# Nanobody substitutions against thioredoxin domain-containing protein 9

The target is thioredoxin domain-containing protein 9: MKAENNKKLFDEKEFFEMASHTPNIVVLFYQTGNQGCRIMDWHLKLLAAKHLEAKFCKLNIERAGFLQKRLRIEVIPEILLVKDSTTADFIVGFQDVNFSTEMLECRIARSGTISYNGDLSKSSDVKRILG

The starting nanobody, numbered sequentially along its chain: DVQLVESGGGLVQPGGSLRLSCAASGFTFSDQAMGWFRQAPGKEREFIGAIGGSDGIAYYADSEQGRFTISRDNSKNTLYLQMNSLRPEDTAVYYCAKILLIIPGGRYDVYVNYWGQGTLVTVSS

Here is the predicted structure of the unmutated complex.
Amino acid sequence: MKAENNKKLFDEKEFFEMASHTPNIVVLFYQTGNQGCRIMDWHLKLLAAKHLEAKFCKLNIERAGFLQKRLRIEVIPEILLVKDSTTADFIVGFQDVNFSTEMLECRIARSGTISYNGDLSKSSDVKRILG
Amino acid sequence: DVQLVESGGGLVQPGGSLRLSCAASGFTFSDQAMGWFRQAPGKEREFIGAIGGSDGIAYYADSEQGRFTISRDNSKNTLYLQMNSLRPEDTAVYYCAKILLIIPGGRYDVYVNYWGQGTLVTVSS
Repeated sequence: MKAENNKKLFDEKEFFEMASHTPNIVVLFYQTGNQGCRIMDWHLKLLAAKHLEAKFCKLNIERAGFLQKRLRIEVIPEILLVKDSTTADFIVGFQDVNFSTEMLECRIARSGTISYNGDLSKSSDVKRILG
Repeated sequence: DVQLVESGGGLVQPGGSLRLSCAASGFTFSDQAMGWFRQAPGKEREFIGAIGGSDGIAYYADSEQGRFTISRDNSKNTLYLQMNSLRPEDTAVYYCAKILLIIPGGRYDVYVNYWGQGTLVTVSS
């Protein structure tokens, strides 16, 4: 399958190598066996197939010590939004498993990392739920 | 391949001004964050400041705020460092860098993807 988008990175060195030539990135920080991370990953897989304007990837937080410290990652799952080679926004955890893929899409689009042609007002509700 | 070539260094008297340039090639300059660093003899490289790609917002180390100005010209793929009121302690090799700009955590930080070649600035009477 062609899906280079939503790649599981081996470690943060691979992330930095990708970031050196990819200005817009959506990164899921995860832990193995975490159910919230599996739910988030499922949504991000759908968005990665739809949004080729950004590189979607995921990285095990246990292999991302530099990023964890510098970004102060305290809650998993966490999504890092990189726009124009700048860590522009974060989605920290989630408080309710009832969010939709479109709600997540809207929230990510508010960072400018992806394009969204619907009603961005939905993202304010997602912001309260997802952080 | 990515190339970063600094120029404009030289000998300048205390109190003087100097404008450094960094010519960039091998990547889409306009959507990449860039930074300036310096290294005085016997010291570690020191962050001066950074500038975002699309928003053009500059961020400076606390010690350099007020005397140095970072700018970019995306039509010329060039990064600039304007240095005013130069002092002998500003003597260093100045490097531009292609970076990932890291904002969260209440402080600005950078991860350097590629370093420039460096240009020497000497501040002496």

All structures and binding outcomes here are predictions from modeled interfaces, not measurements.

## L101->H/N113->D

What happens when the binder's CDR3 takes a histidine and an aspartate?

Computed binding goes down sharply from the starting design, which remains the template. In the template, L101 forms backbone hydrogen bonds with target S85 and T87 and rests against T86, while binder N113 touches target S20. The variant cannot be placed reliably, and neither substitution can be blamed alone.

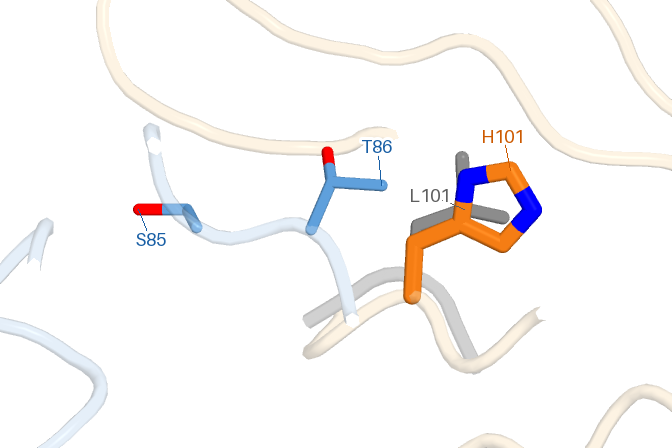
L101->H is shown with the old side chain gray, the new one orange, and target S85 and T86 blue. Only one of the repeated predictions is pictured each time, with dashes for its possible hydrogen bonds; the text follows the consensus of the predictions, so the two can differ.

## D109->I/Y111->K

How does CDR3 fare with isoleucine for an acid and lysine for an aromatic ring?

The pair is predicted to be damaging. Binder D109 forms a salt bridge with target R70, and binder Y111 lies against target F16. No dependable pose emerges, but removing an acid and adding a lysine may suit the arginine's neighborhood poorly.

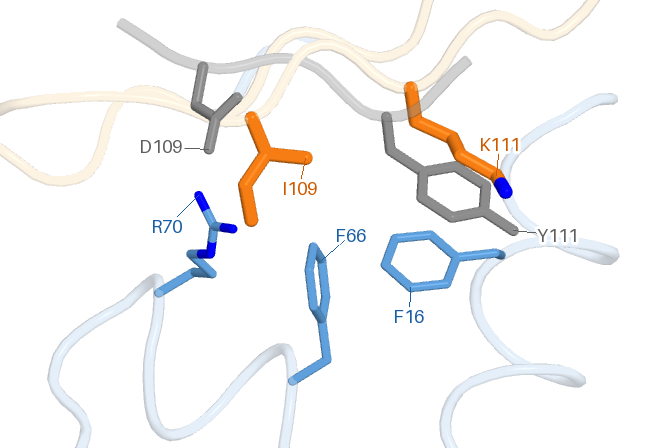
D109->I/Y111->K is shown with target F16, F66 and R70.

## I103->P

Can proline stand in for this CDR3 isoleucine?

The design comes out behind in the prediction. Binder I103 contacts target T86 and makes a backbone hydrogen bond to T87. Proline restricts the backbone and lacks an amide hydrogen, which could disturb this arrangement, although the new geometry is uncertain.

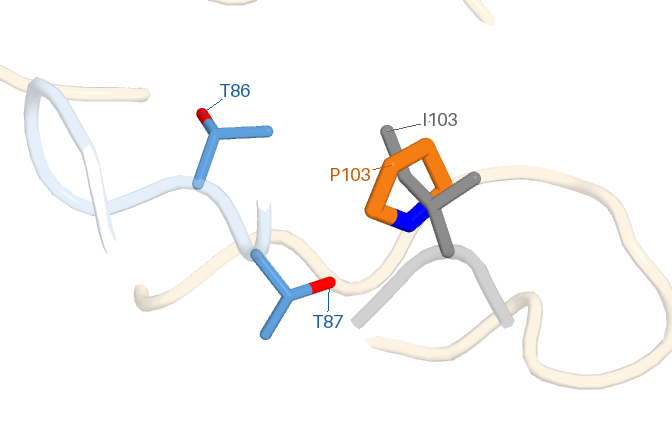
I103->P is shown beside target T86 and T87.

## L101->V/G105->L

What follows from shortening one CDR3 side chain and adding another?

The result is a predicted loss, with no trustworthy placement. Valine branches close to the backbone that pairs with target S85 and T87, and leucine replaces a flexible glycine that only grazes target R72. Either could strain the loop.

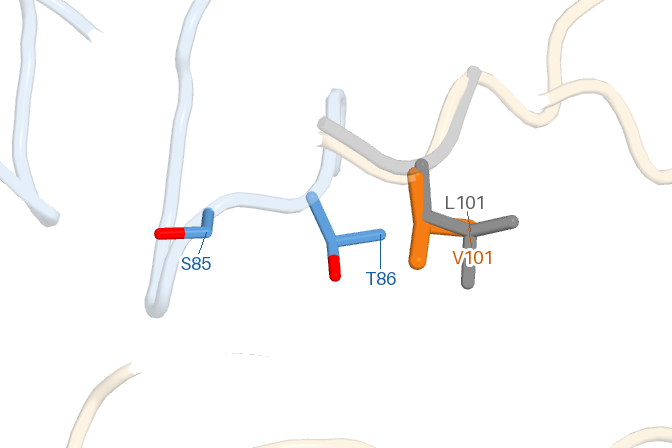
L101->V appears with target S85 and T86.

## D109->N

Does it matter if this CDR3 acid becomes an amide?

Computed binding goes down. Asparagine keeps roughly the size of aspartate but cannot form its salt bridge with target R70. Losing that attraction without adding contact surface is a plausible cause, though the variant's own contacts are unresolved.

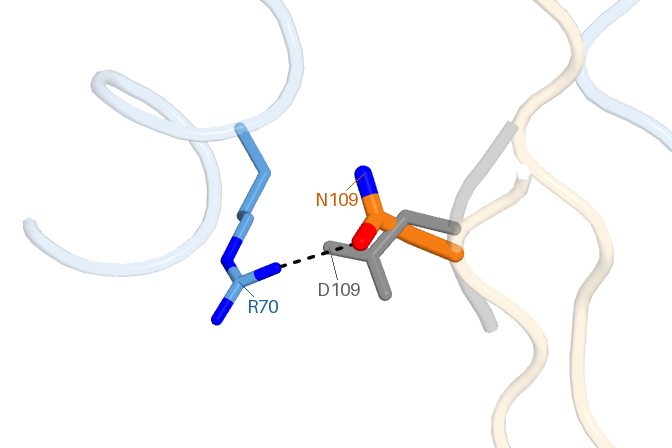
D109->N is drawn next to target R70.

## L101->D/D109->L

What if a leucine and an aspartate in CDR3 trade places?

The swap is computed to be strongly unfavorable. It puts a charge where leucine lay against target T86 and removes the acid that paired with target R70. Both could hurt, but the model settles on no clear pose.

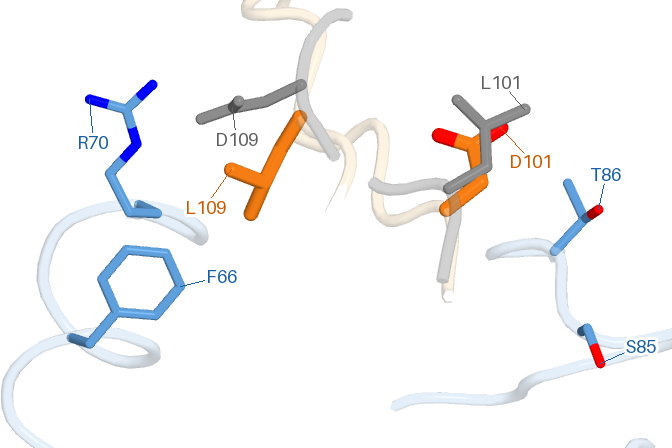
L101->D/D109->L is shown with target F66, R70, S85 and T86.

## A33->N/I102->L

How do a larger CDR1 residue and a differently branched CDR3 residue fare together?

They come out behind in the prediction, leaving the starting design as the template. Binder A33 sits against target S85, whereas binder I102 only brushes target F66, R70, L71 and T87. Asparagine might crowd the alanine's site, but there is no reliable structure to confirm it.

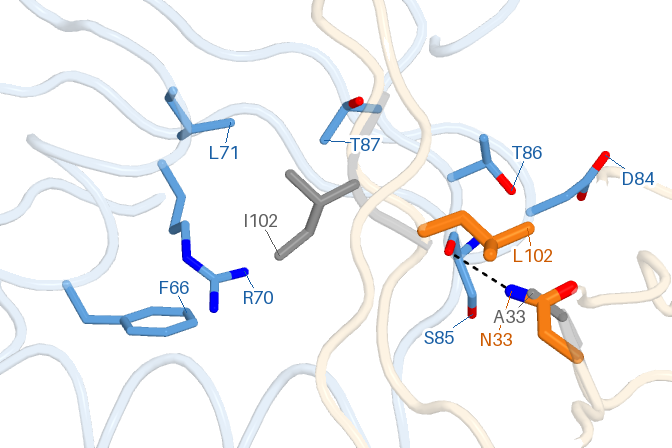
A33->N/I102->L appears among target F66, R70, L71 and D84 through T87.

## D31->K/P104->V

What comes of reversing a CDR1 charge while replacing the CDR3 proline?

Computed binding goes up greatly, and this design becomes the template. Binder K31 touches target P23 just as aspartate did. Binder P104 contacted target L71, T87 and F90; valine keeps L71 and reaches target L130, while binder I102 settles against target T87.

Releasing proline's constraint may let the loop fit better, but the charge reversal could also contribute, so the credit belongs to the pair.

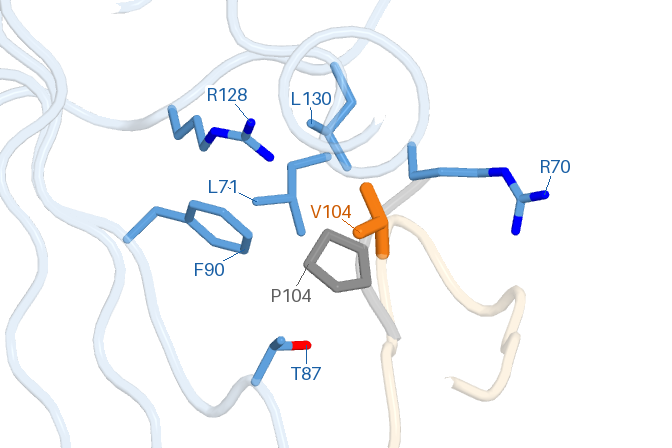
P104->V is shown with target residues including L71, T87, F90 and L130.

## Q32->N

Does shortening this CDR1 amide change anything?

It is predicted to be tolerated, with no clear change, and the template keeps Q32. Both glutamine and asparagine form a hydrogen bond to target S85, suggesting that either length can serve.

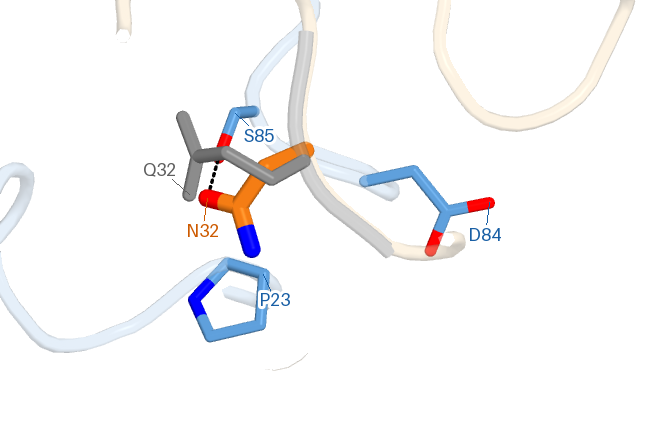
Q32->N is drawn with target P23, D84 and S85.

## Q32->F

What does an aromatic ring do at the same position?

It brings a predicted gain, and F32 enters the template. Glutamine's hydrogen bond to target S85 gives way to packing against target H21, T22, P23 and S85. Binder A33 and I99 also gain backbone hydrogen bonds to target S85. The broad ring probably fills this site more fully and helps seat the neighboring backbone.

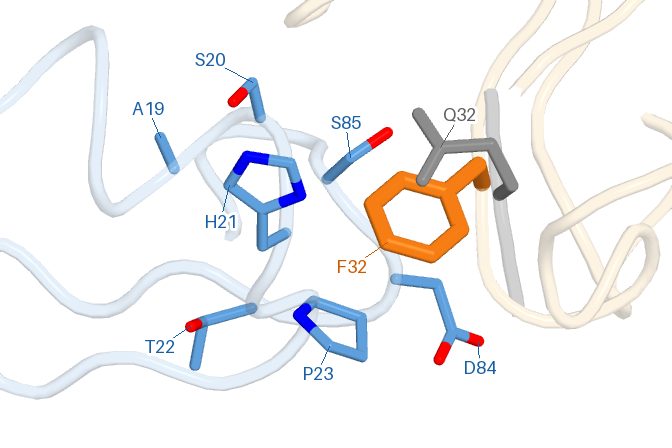
Q32->F appears with target A19 through P23, D84 and S85.

## S54->P/L100->E

How does the template respond to proline in CDR2 and glutamate in CDR3?

Computed binding goes down steeply. Binder position 54 still touches target D84 but loses its hydrogen bond to it. Binder L100 lay against target F15, F16 and S85; glutamate keeps the last two and exchanges F15 for A19. Binder V104 loses target R72 and L130, although binder I102 gains target F66.

A charge beside aromatic rings is probably costly, but the missing hydrogen bond may matter too.

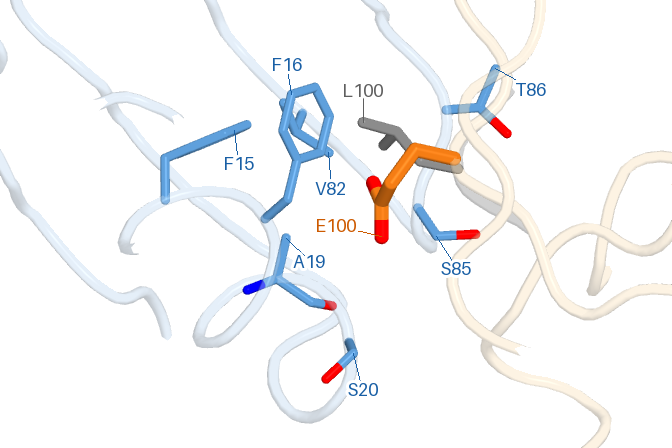
L100->E is shown with target residues including F15, F16, A19 and S85.

## Y111->F

What is the effect of removing this CDR3 hydroxyl?

Computed binding is essentially unchanged, and Y111 stays. Either ring rests on target F16, so the hydroxyl seems dispensable. Binder V104 loses its contact with target L130, which suggests that this contact contributes little.

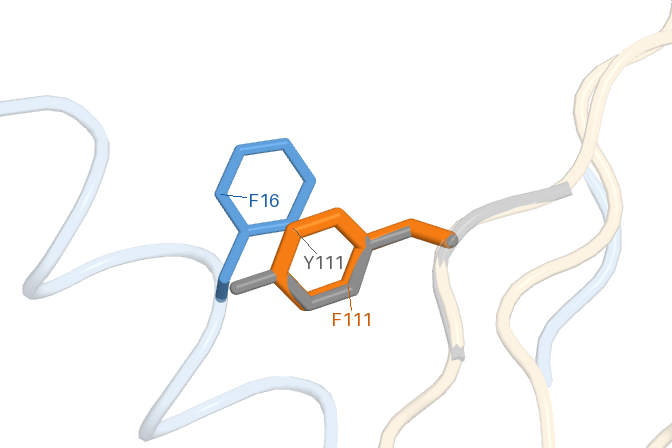
Y111->F is drawn beside target F16.

## S54->T/I102->T

What happens with a new threonine in each of CDR2 and CDR3?

The predicted loss is large. Binder T54 only skims target K83 and D84, without serine's hydrogen bond. Binder I102 leaned on target T87, but in a shifted pose T102 pairs with the backbone of target S85 and T87 and touches T86, the role L101 holds in the template.

Binder F32 and A33 lose contacts with target S85, and binder D55 approaches the like-charged target D84. The shift may explain the loss, though either substitution could cause it.

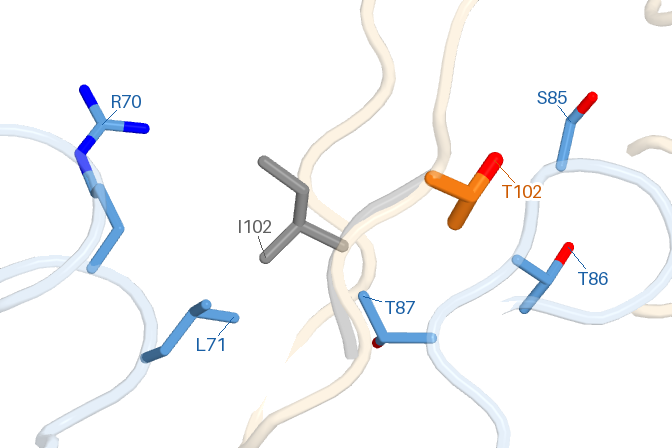
I102->T appears with target R70, L71, S85, T86 and T87.

## S54->R/Y108->V

How does arginine in CDR2 fare alongside a smaller residue in CDR3?

The pair is predicted to be advantageous, and both join the template. Where serine offered a hydrogen bond, binder R54 meets target D84 with a salt bridge, packing and a backbone hydrogen bond. Binder position 108 has no persistent target contact before or after. Binder I103 and V104 give up packing against target T86 and L130, respectively.

Charge pairing is an appealing explanation, but R54 is not tested alone, and V108 could act through loop shape.

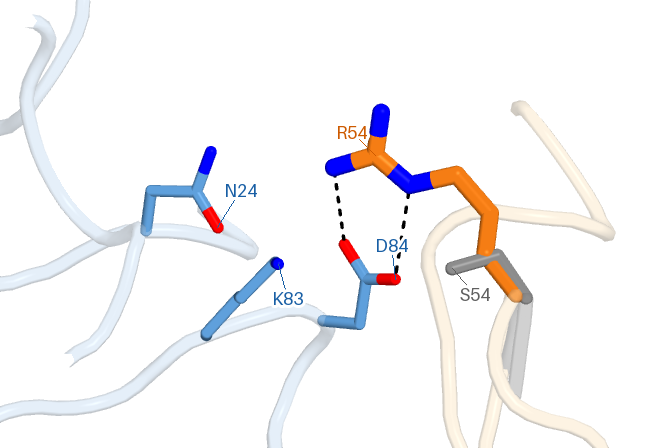
S54->R is shown with target N24, K83 and D84.

## D109->W

Can a large aromatic residue replace the CDR3 aspartate?

The design comes out level in the prediction, and the template retains D109. Tryptophan loses the salt bridge but still lies against target R70. Its broad face may compensate in a way that asparagine cannot, although those two substitutions are made on different templates.

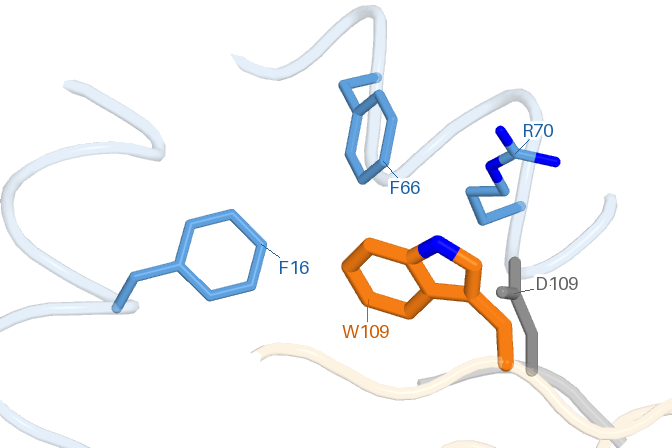
D109->W is drawn with target F16, F66 and R70.

## L101->F/Y111->T

What if CDR3 gains a ring at one position and loses a ring at another?

The combination is computed to be highly unfavorable. The pose moves: F101 contacts target F15, V82 and T87, while binder I102 takes over L101's backbone pairing with target S85 and T87. Binder T111 scarcely reaches target F16, where tyrosine packed, and binder A33 loses its hydrogen bonds to target D84 and S85. The loop appears to slip by one residue, and either substitution may be responsible.

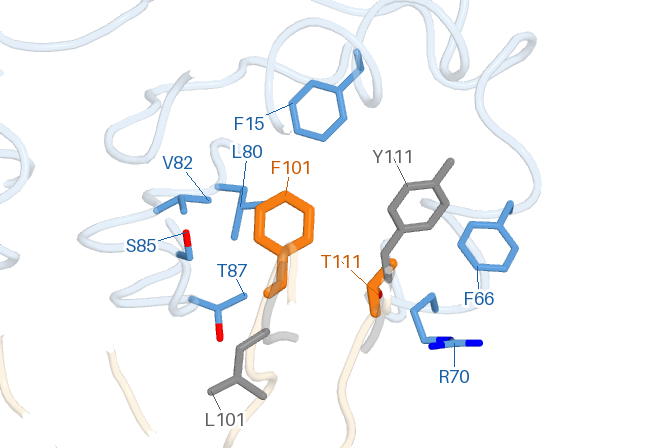
L101->F/Y111->T appears with target residues including F15, V82, S85 and T87.

## What the target wants from a binder

The best design carries D31->K/Q32->F/S54->R/P104->V/Y108->V and comes out far ahead of the start in the prediction, with a confidently modeled interface.

Its sequence is: DVQLVESGGGLVQPGGSLRLSCAASGFTFSKFAMGWFRQAPGKEREFIGAIGGRDGIAYYADSEQGRFTISRDNSKNTLYLQMNSLRPEDTAVYYCAKILLIIVGGRVDVYVNYWGQGTLVTVSS

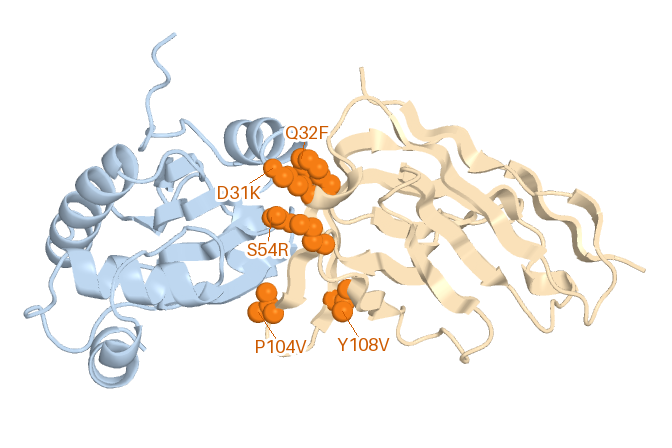
The whole final complex shows the target in pale blue, the binder in pale orange, and side chains that differ from the start as orange spheres.

The predictions favor a CDR3 whose backbone bonds with target S85 and T87, with leucine at binder position 101 and nonpolar L100, I102, I103 and V104 around it. Binder L100 and an aromatic ring at 111 cover target F16, while binder V104 meets target L71 and R72. Opposite target R70, either aspartate or tryptophan serves at binder position 109.

In CDR1, they favor phenylalanine at 32, between target H21 through P23 and S85, next to a small binder A33. In CDR2, they favor arginine at 54 facing target D84. Support for binder K31 with V104, and R54 with V108, applies to each pair jointly.

The predictions argue against proline at binder position 103 and asparagine at 109. On the less direct evidence of paired substitutions, they also discourage replacing L101, placing charges beside target F16, removing the ring at 111, and any change that slides the backbone pairing from binder position 101 to 102.